User: How can a small protein grip a surface that mixes acidic loops with helices bearing arginines and exposed hydrophobic side chains? Charged groups need partners to compensate for lost water, while nonpolar ones favor being covered. The target is a co-chaperone DjlA N-terminal domain-containing protein from Cohnella.

Target sequence: MFLHFIQEREQREAFLELAHAVANADGFVSGNEKRYLQSVCSELGLEDHLRIVPPSRELEEVLSEIRDRRVQHLFFLEILLLAYADGDYSDEEKQIVMDMKRAFDIPDETYEAFKSWAISYDRLRTQGMQLILNPID

Starting minibinder: GRYPQRPGETDAEREARYRRDREALNRIDDLLMAFAAGRITQDELVSRTQAVVRDNDLAKEDVYRVLWRFLHYNGGDQSMFDALKRIVAQ

Reply: All structures and outcomes here come from computation, and none is measured. Each step modifies the baseline, the best design up to that point, and is judged against it.

User: What happens with asparagine in place of the binder's Leu71, which rests on target Met129 from helix 3?

Reply: Predicted binding is unchanged, so leucine stays. Asparagine still meets Met129, suggesting that this contact does not strictly require a hydrophobic side chain.

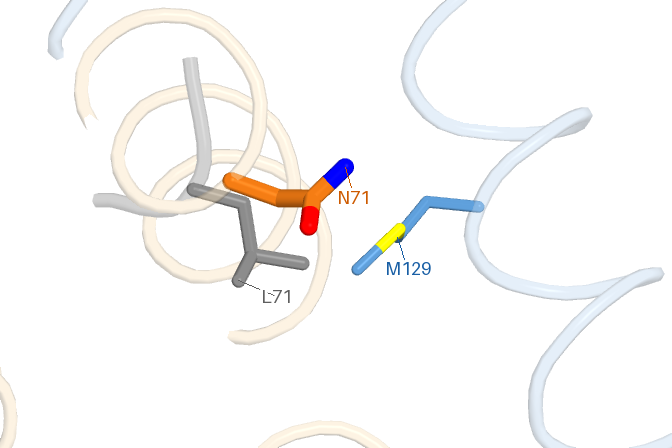
Asparagine in place of Leu71 beside target Met129, with the old side chain gray, the new one orange and target residues blue. These views use one predicted model apiece and draw its polar contacts as dashes; only those that persist from model to model count as bonds in the text.

User: Binder Trp68, on the same helix, lies against target Arg125 and Met129. What about tyrosine in its place?

Reply: The change is predicted to be neutral and is not kept. Tyrosine reaches the same partners, so a smaller aromatic ring seems sufficient.

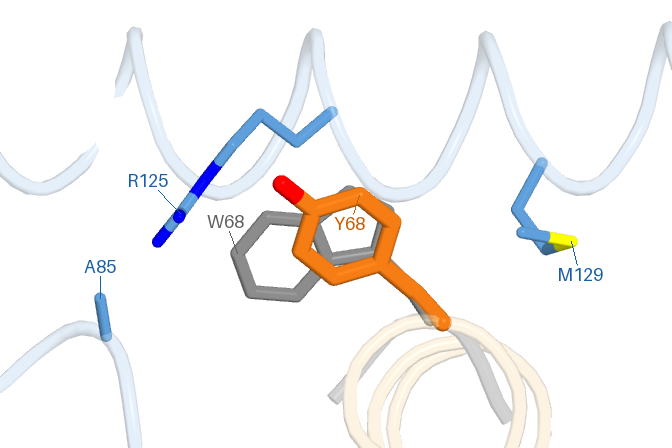
Tyrosine in place of Trp68, with target Ala85, Arg125 and Met129.

User: Take arginine in place of Tyr64 and valine in place of Tyr73, both in helix 3. The first tyrosine covers target Met129, Gln130 and Leu133, the second Arg35 and Tyr36.

Reply: The modelled interaction gets weaker. The binder shifts, its Arg64 pairing with target Asp86 and its Val73 meeting Asn32, Arg35 and Tyr36. Taking a ring off the largely nonpolar patch may be the cost, though the two changes are not separated.

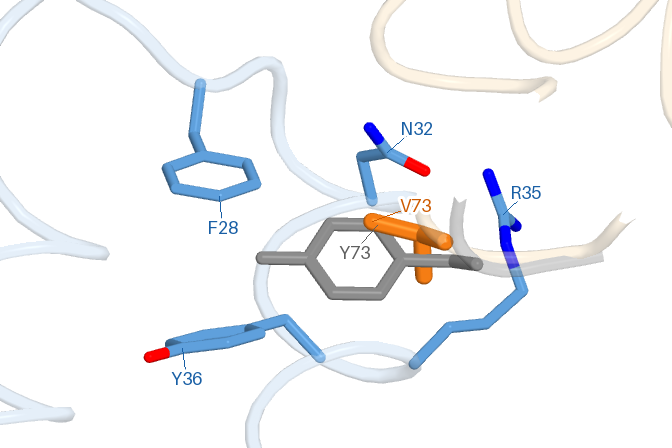
Valine in place of Tyr73 near target Asn32, Arg35 and Tyr36, with the old binder overlaid on the new pose.

User: In helix 1, what about phenylalanine in place of Tyr18, which hydrogen-bonds to target Asp88, and glutamate in place of Met33, which grazes target Arg35?

Reply: There is no predicted gain or loss, and neither is kept. Phe18 lies along target Asp88, Tyr89 and Ser90, while Glu33 forms a salt bridge with Arg35. The new charge pair might offset the lost hydrogen bond, or both might matter little.

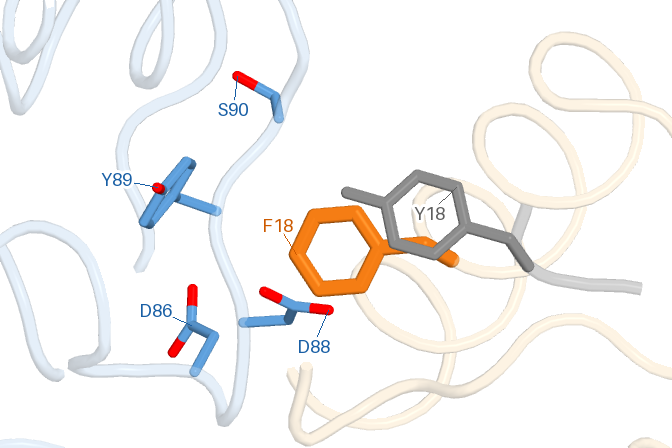
Phenylalanine in place of Tyr18, with target Asp88, Tyr89 and Ser90.

User: And glutamate in place of Tyr73, with serine in place of Val88? The tyrosine leans on target Arg35 and Tyr36, and the valine, in helix 4, on Leu133.

Reply: That brings a large predicted loss. No reliable bound arrangement emerges, so new contacts cannot be described. Removing nonpolar packing at two sites is a plausible cause.

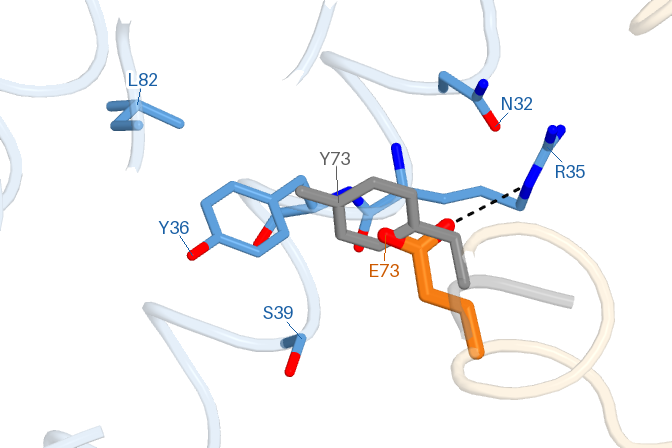
Glutamate in place of Tyr73, with target Arg35, Tyr36 and Ser39.

User: Binder Arg65, in helix 3, touches target Gly87 and forms a salt bridge with Asp122. What does valine in its place do?

Reply: Predicted binding is reduced, and the binder's placement becomes uncertain. A short, uncharged side chain cannot pair with Asp122, which probably accounts for the loss.

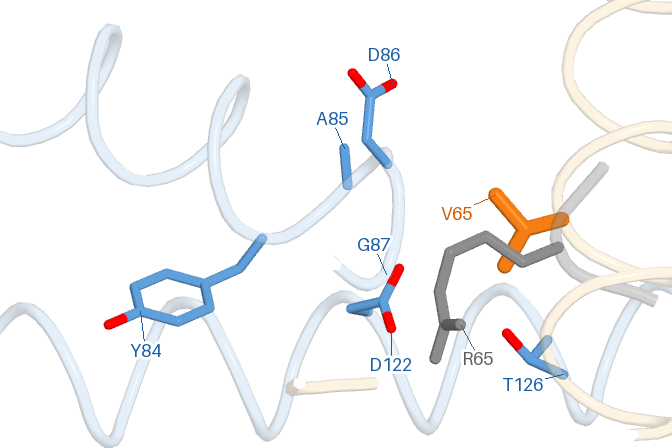
Valine in place of Arg65, with target Asp86, Gly87 and Asp122.

User: What about tyrosine in place of Arg69? This helix 3 arginine forms a salt bridge with target Asp86 and hydrogen-bonds to its backbone.

Reply: The modelled interaction gets stronger, and Tyr69 enters the baseline. It nestles among target Asn32, Arg35, Tyr36, Ala85 and Arg125, hydrogen-bonding to Arg125. A neutral ring with a polar tip likely suits a site flanked by arginines better than another positive charge does.

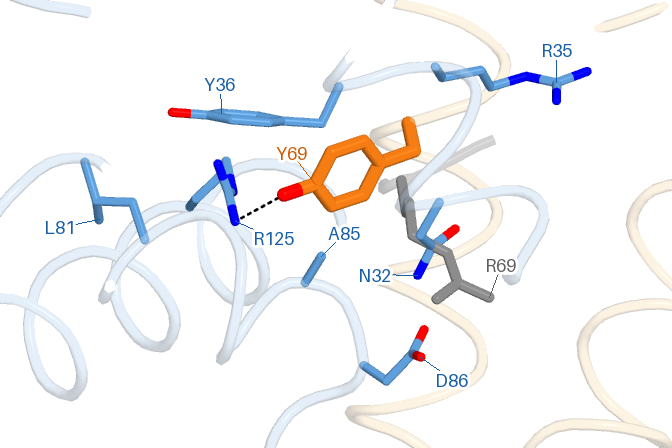
Tyrosine in place of Arg69, with target Asn32, Arg35, Tyr36, Asp86 and Arg125.

User: Consider leucine in place of Asn26, plus arginine in place of Tyr69 at that site. Asn26, in helix 1, touches target Phe28 and Ser30 and hydrogen-bonds to the Gly31 backbone.

Reply: The pair is predicted to be deleterious. Leu26 only brushes target Val29, and Arg69 returns to Asp86. Undoing the tyrosine's packing could explain this alone, so leucine's share is unclear.

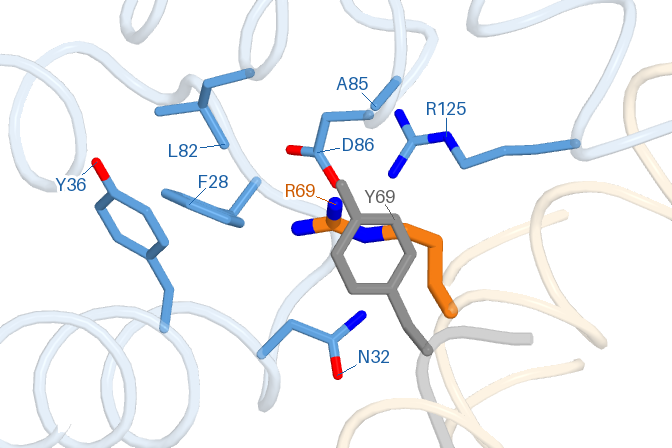
Arginine in place of Tyr69, with target Asn32, Asp86 and Arg125.

User: What if serine goes in place of both Tyr64, on the target's Met129 patch, and Tyr69, between target Arg35 and Arg125?

Reply: Predicted binding is sharply reduced, with no dependable model of the complex. Serine keeps a hydroxyl but presumably cannot fill the space that either ring occupies.

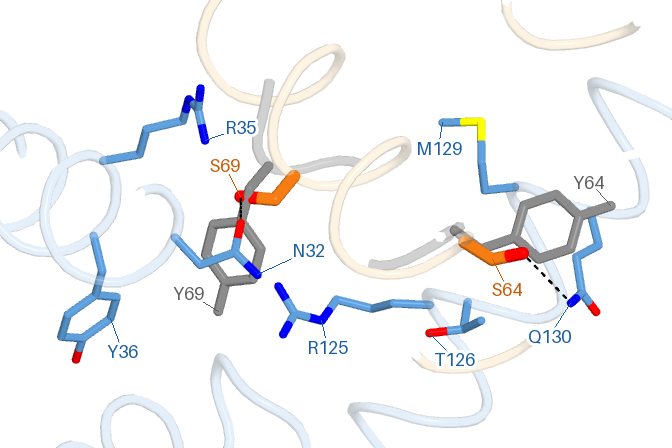
Serine in place of Tyr64 and Tyr69, with target Arg35, Arg125, Met129 and Gln130.

User: Binder Glu61, in helix 3, touches target Thr126 and sits near the like-charged Asp122. How does glutamine in place of Glu61 fare, with arginine in place of Tyr69, the partner of target Arg125?

Reply: This step gives a predicted loss. Gln61 only skims target Asp122, Arg123 and Thr126, while Arg69 scarcely reaches Asn32, Ala85 and Asp86. Any relief of repulsion seems too small to compensate for the missing ring.

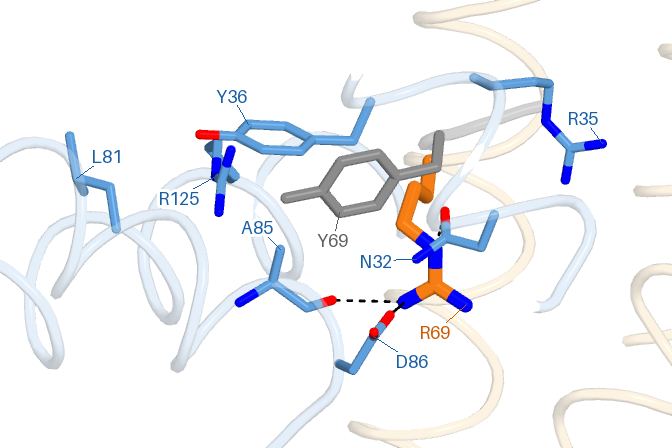
Arginine in place of Tyr69, with target Asn32, Ala85, Asp86 and Arg125.

User: And serine in place of Asp62, a helix 3 residue in marginal contact with target Asp86?

Reply: Predicted binding is unchanged, and aspartate stays. Serine finds no consistent partner, suggesting that this position is peripheral.

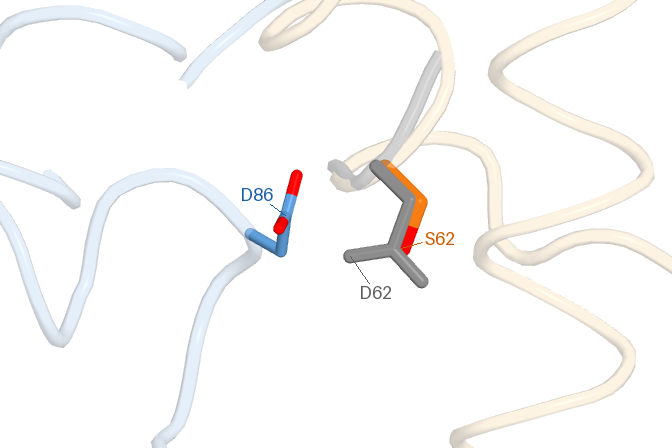
Serine in place of Asp62, with target Asp86.

User: What about phenylalanine in place of Tyr64 and alanine in place of Leu67? The tyrosine covers target Met129, Gln130 and Leu133, and the leucine, a helical turn away, just reaches Leu133.

Reply: The modelled interaction gets weaker. Phe64 keeps those partners and adds target Thr126, while Ala67 grazes Met129 and Leu133, so the contacts do not explain the result. Either the hydroxyl or the leucine's support of the binder's fold could matter.

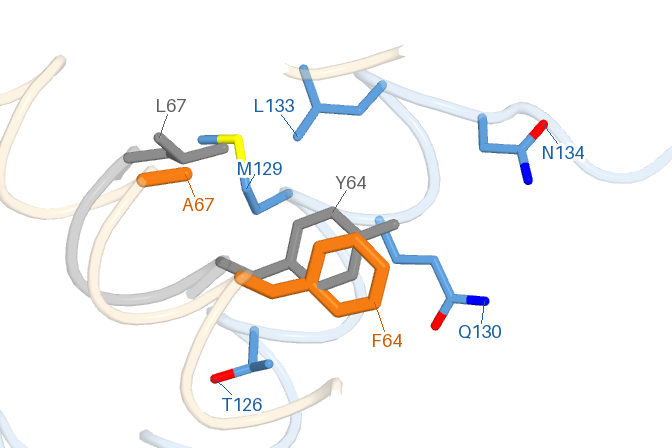
Phenylalanine in place of Tyr64 and alanine in place of Leu67, with target Thr126, Met129, Gln130 and Leu133.

User: How about asparagine alone in place of Tyr69, whose ring sits among target Asn32, Arg35, Tyr36, Ala85 and Arg125?

Reply: It is predicted to be deleterious. Asparagine touches Asn32 and hydrogen-bonds to Arg35 but loses the other partners. A hydrogen bond apparently cannot replace the ring's reach and broad packing.

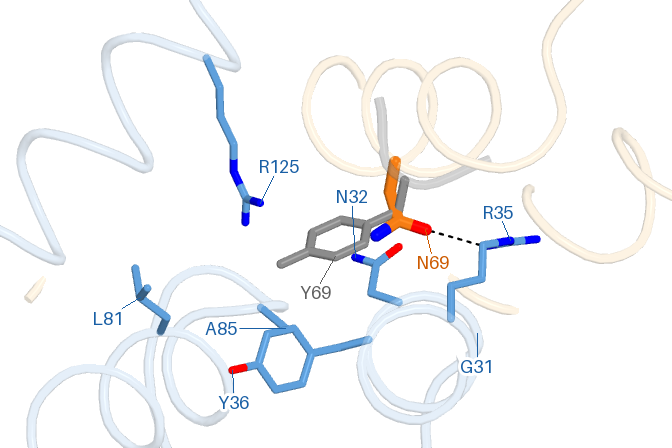
Asparagine in place of Tyr69, with target Asn32, Arg35, Tyr36 and Arg125.

User: Take tryptophan in place of Asn26, which bonds to the target's Gly31 backbone, and histidine in place of Asp62, at the edge of target Asp86.

Reply: Predicted binding is reduced. Trp26 lies on target Phe28 and Val29 without that hydrogen bond, and His62 has no lasting contact. Since position 62 tolerates serine, losing Asn26 is the likelier cause, though histidine could contribute.

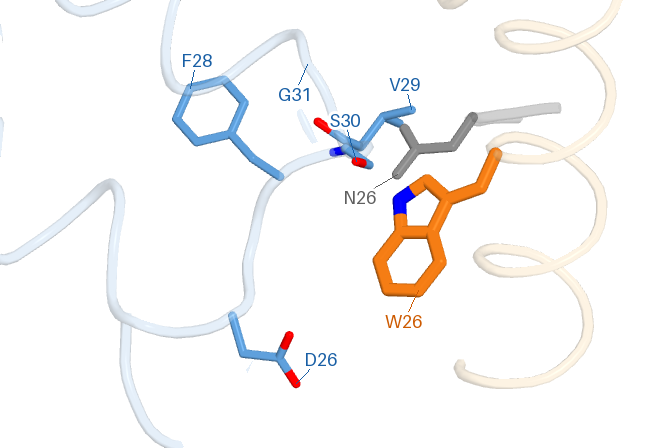
Tryptophan in place of Asn26, with target Phe28, Val29 and Gly31.

User: In helix 3, what follows from glycine in place of Val66, which brushes target Asn32, and valine in place of Tyr73, which rests on target Arg35?

Reply: A predicted gain follows, and both join the baseline. Gly66 still only brushes Asn32, Val73 meets target Arg35 and Gln38, and binder Met33 settles against Arg35. Glycine usually destabilizes helices, but less bulk may let the surfaces fit better here. Neither change earns the credit alone, and the earlier loss involving Val73 may reflect the accompanying Arg64.

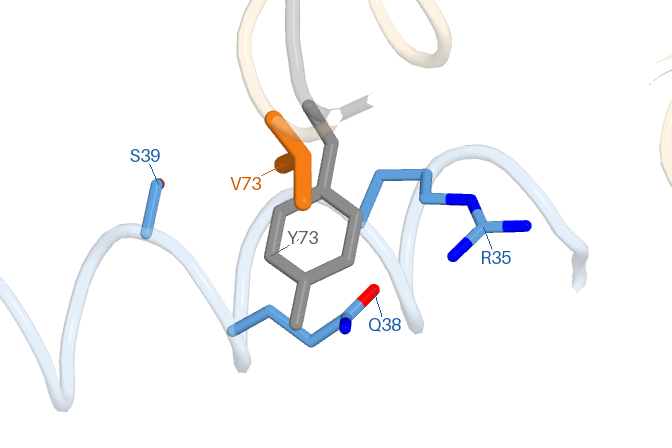
Valine in place of Tyr73, with target Arg35, Gln38 and Ser39.

User: Binder Phe70, also in helix 3, hardly contacts target Arg35. What does glutamine in its place do?

Reply: The modelled interaction gets weaker. Glutamine is just as marginal to Arg35, and binder Met33 loses its packing there, although other helix 1 contacts appear. The ring may help indirectly, by supporting the binder's own helices.

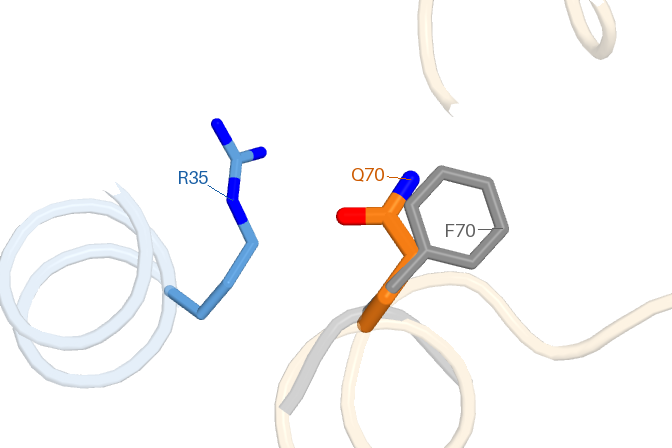
Glutamine in place of Phe70, with target Arg35.

User: What about arginine in place of Gly1 and tyrosine in place of Lys85? The N-terminal glycine grazes target Gly87, and the helix 4 lysine lies against target Leu133.

Reply: Together they are predicted to be neutral, and neither is kept. Arg1 sits near the target's positively charged Lys94, and Tyr85 makes only light contact with Leu133. A new salt bridge from binder Arg19 to target Glu92 may help offset these drawbacks.

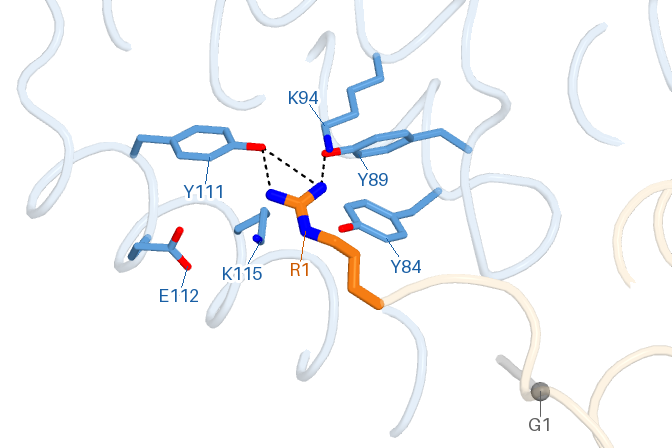
Arginine in place of Gly1 near target Tyr89 and Lys94, with the old binder overlaid on the new pose.

User: And proline in place of Arg2, with phenylalanine in place of Asp21? The loop arginine forms a salt bridge with target Asp88, while the helix 1 aspartate has no regular target partner.

Reply: Predicted binding is improved, and both are carried forward. Pro2 rests on Asp88, and Phe21 lightly touches target Asp86. Binder Arg14 and Glu15 gain hydrogen bonds to the backbones of target Tyr89 and Asp91, respectively. Proline may stiffen the loop, and removing a negative charge may ease the approach to this acidic surface, but their effects are not separated.

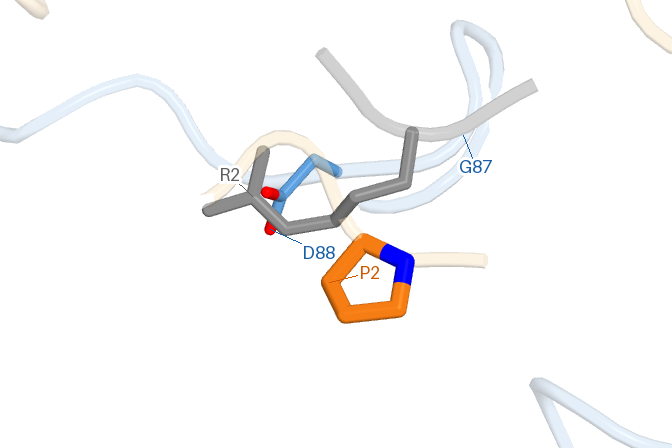
Proline in place of Arg2, with target Gly87 and Asp88.

User: What about threonine in place of Asn26 and asparagine in place of Arg65? Asn26 contacts target Phe28 and the Gly31 backbone, while Arg65 touches target Asp86 and pairs with Asp122.

Reply: The predicted loss is large, and the binder cannot be placed with confidence. Losing the salt bridge, and perhaps the backbone hydrogen bond, would fit the other results at these positions.

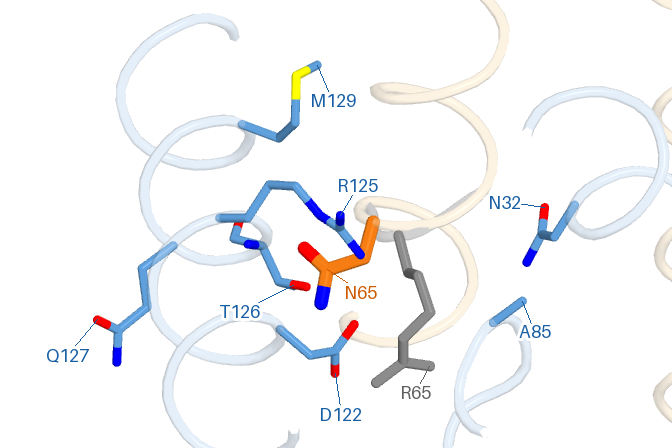
Asparagine in place of Arg65 near target Asp122 and Arg125, with the variant overlaid on the earlier design's pose.

User: Which design comes out best overall?

Reply: It has proline in place of Arg2, phenylalanine in place of Asp21, glycine in place of Val66, tyrosine in place of Arg69 and valine in place of Tyr73. Its predicted binding is greatly improved over the start, and its interface is modelled with confidence.

Its sequence: GPYPQRPGETDAEREARYRRFREALNRIDDLLMAFAAGRITQDELVSRTQAVVRDNDLAKEDVYRGLWYFLHVNGGDQSMFDALKRIVAQ

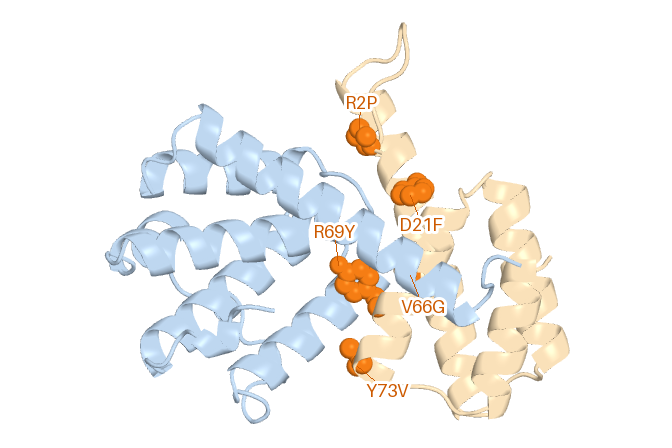
The whole final complex, with the target pale blue, the binder pale orange and side chains that differ from the start as orange spheres.

User: So what does this target want from a binder?

Reply: The predictions favor an interface anchored by binder helix 3. The clearest preferences are tyrosine at 69, lying between target Arg35 and Arg125, and arginine at 65, pairing with target Asp122. Tryptophan or tyrosine serves at 68, against target Arg125 and Met129. Tyrosine also appears preferred at 64, over target Met129 and Leu133, though that evidence comes from paired changes.

Helix 1 supplies polar partners in the best design's model: binder Arg14, Arg19 and Arg22 meet target carboxylates, Asp29 pairs with target Arg35, and Asn26 bonds to the target's Gly31 backbone. Gly66 with Val73, and Pro2 with Phe21, are favored as pairs.

The predictions argue against short side chains at binder position 65, arginine or small polar residues at 69, and glutamate at 73 combined with serine at 88. They also suggest caution in replacing Asn26, and they favor keeping Phe70, even though it has little contact with the target.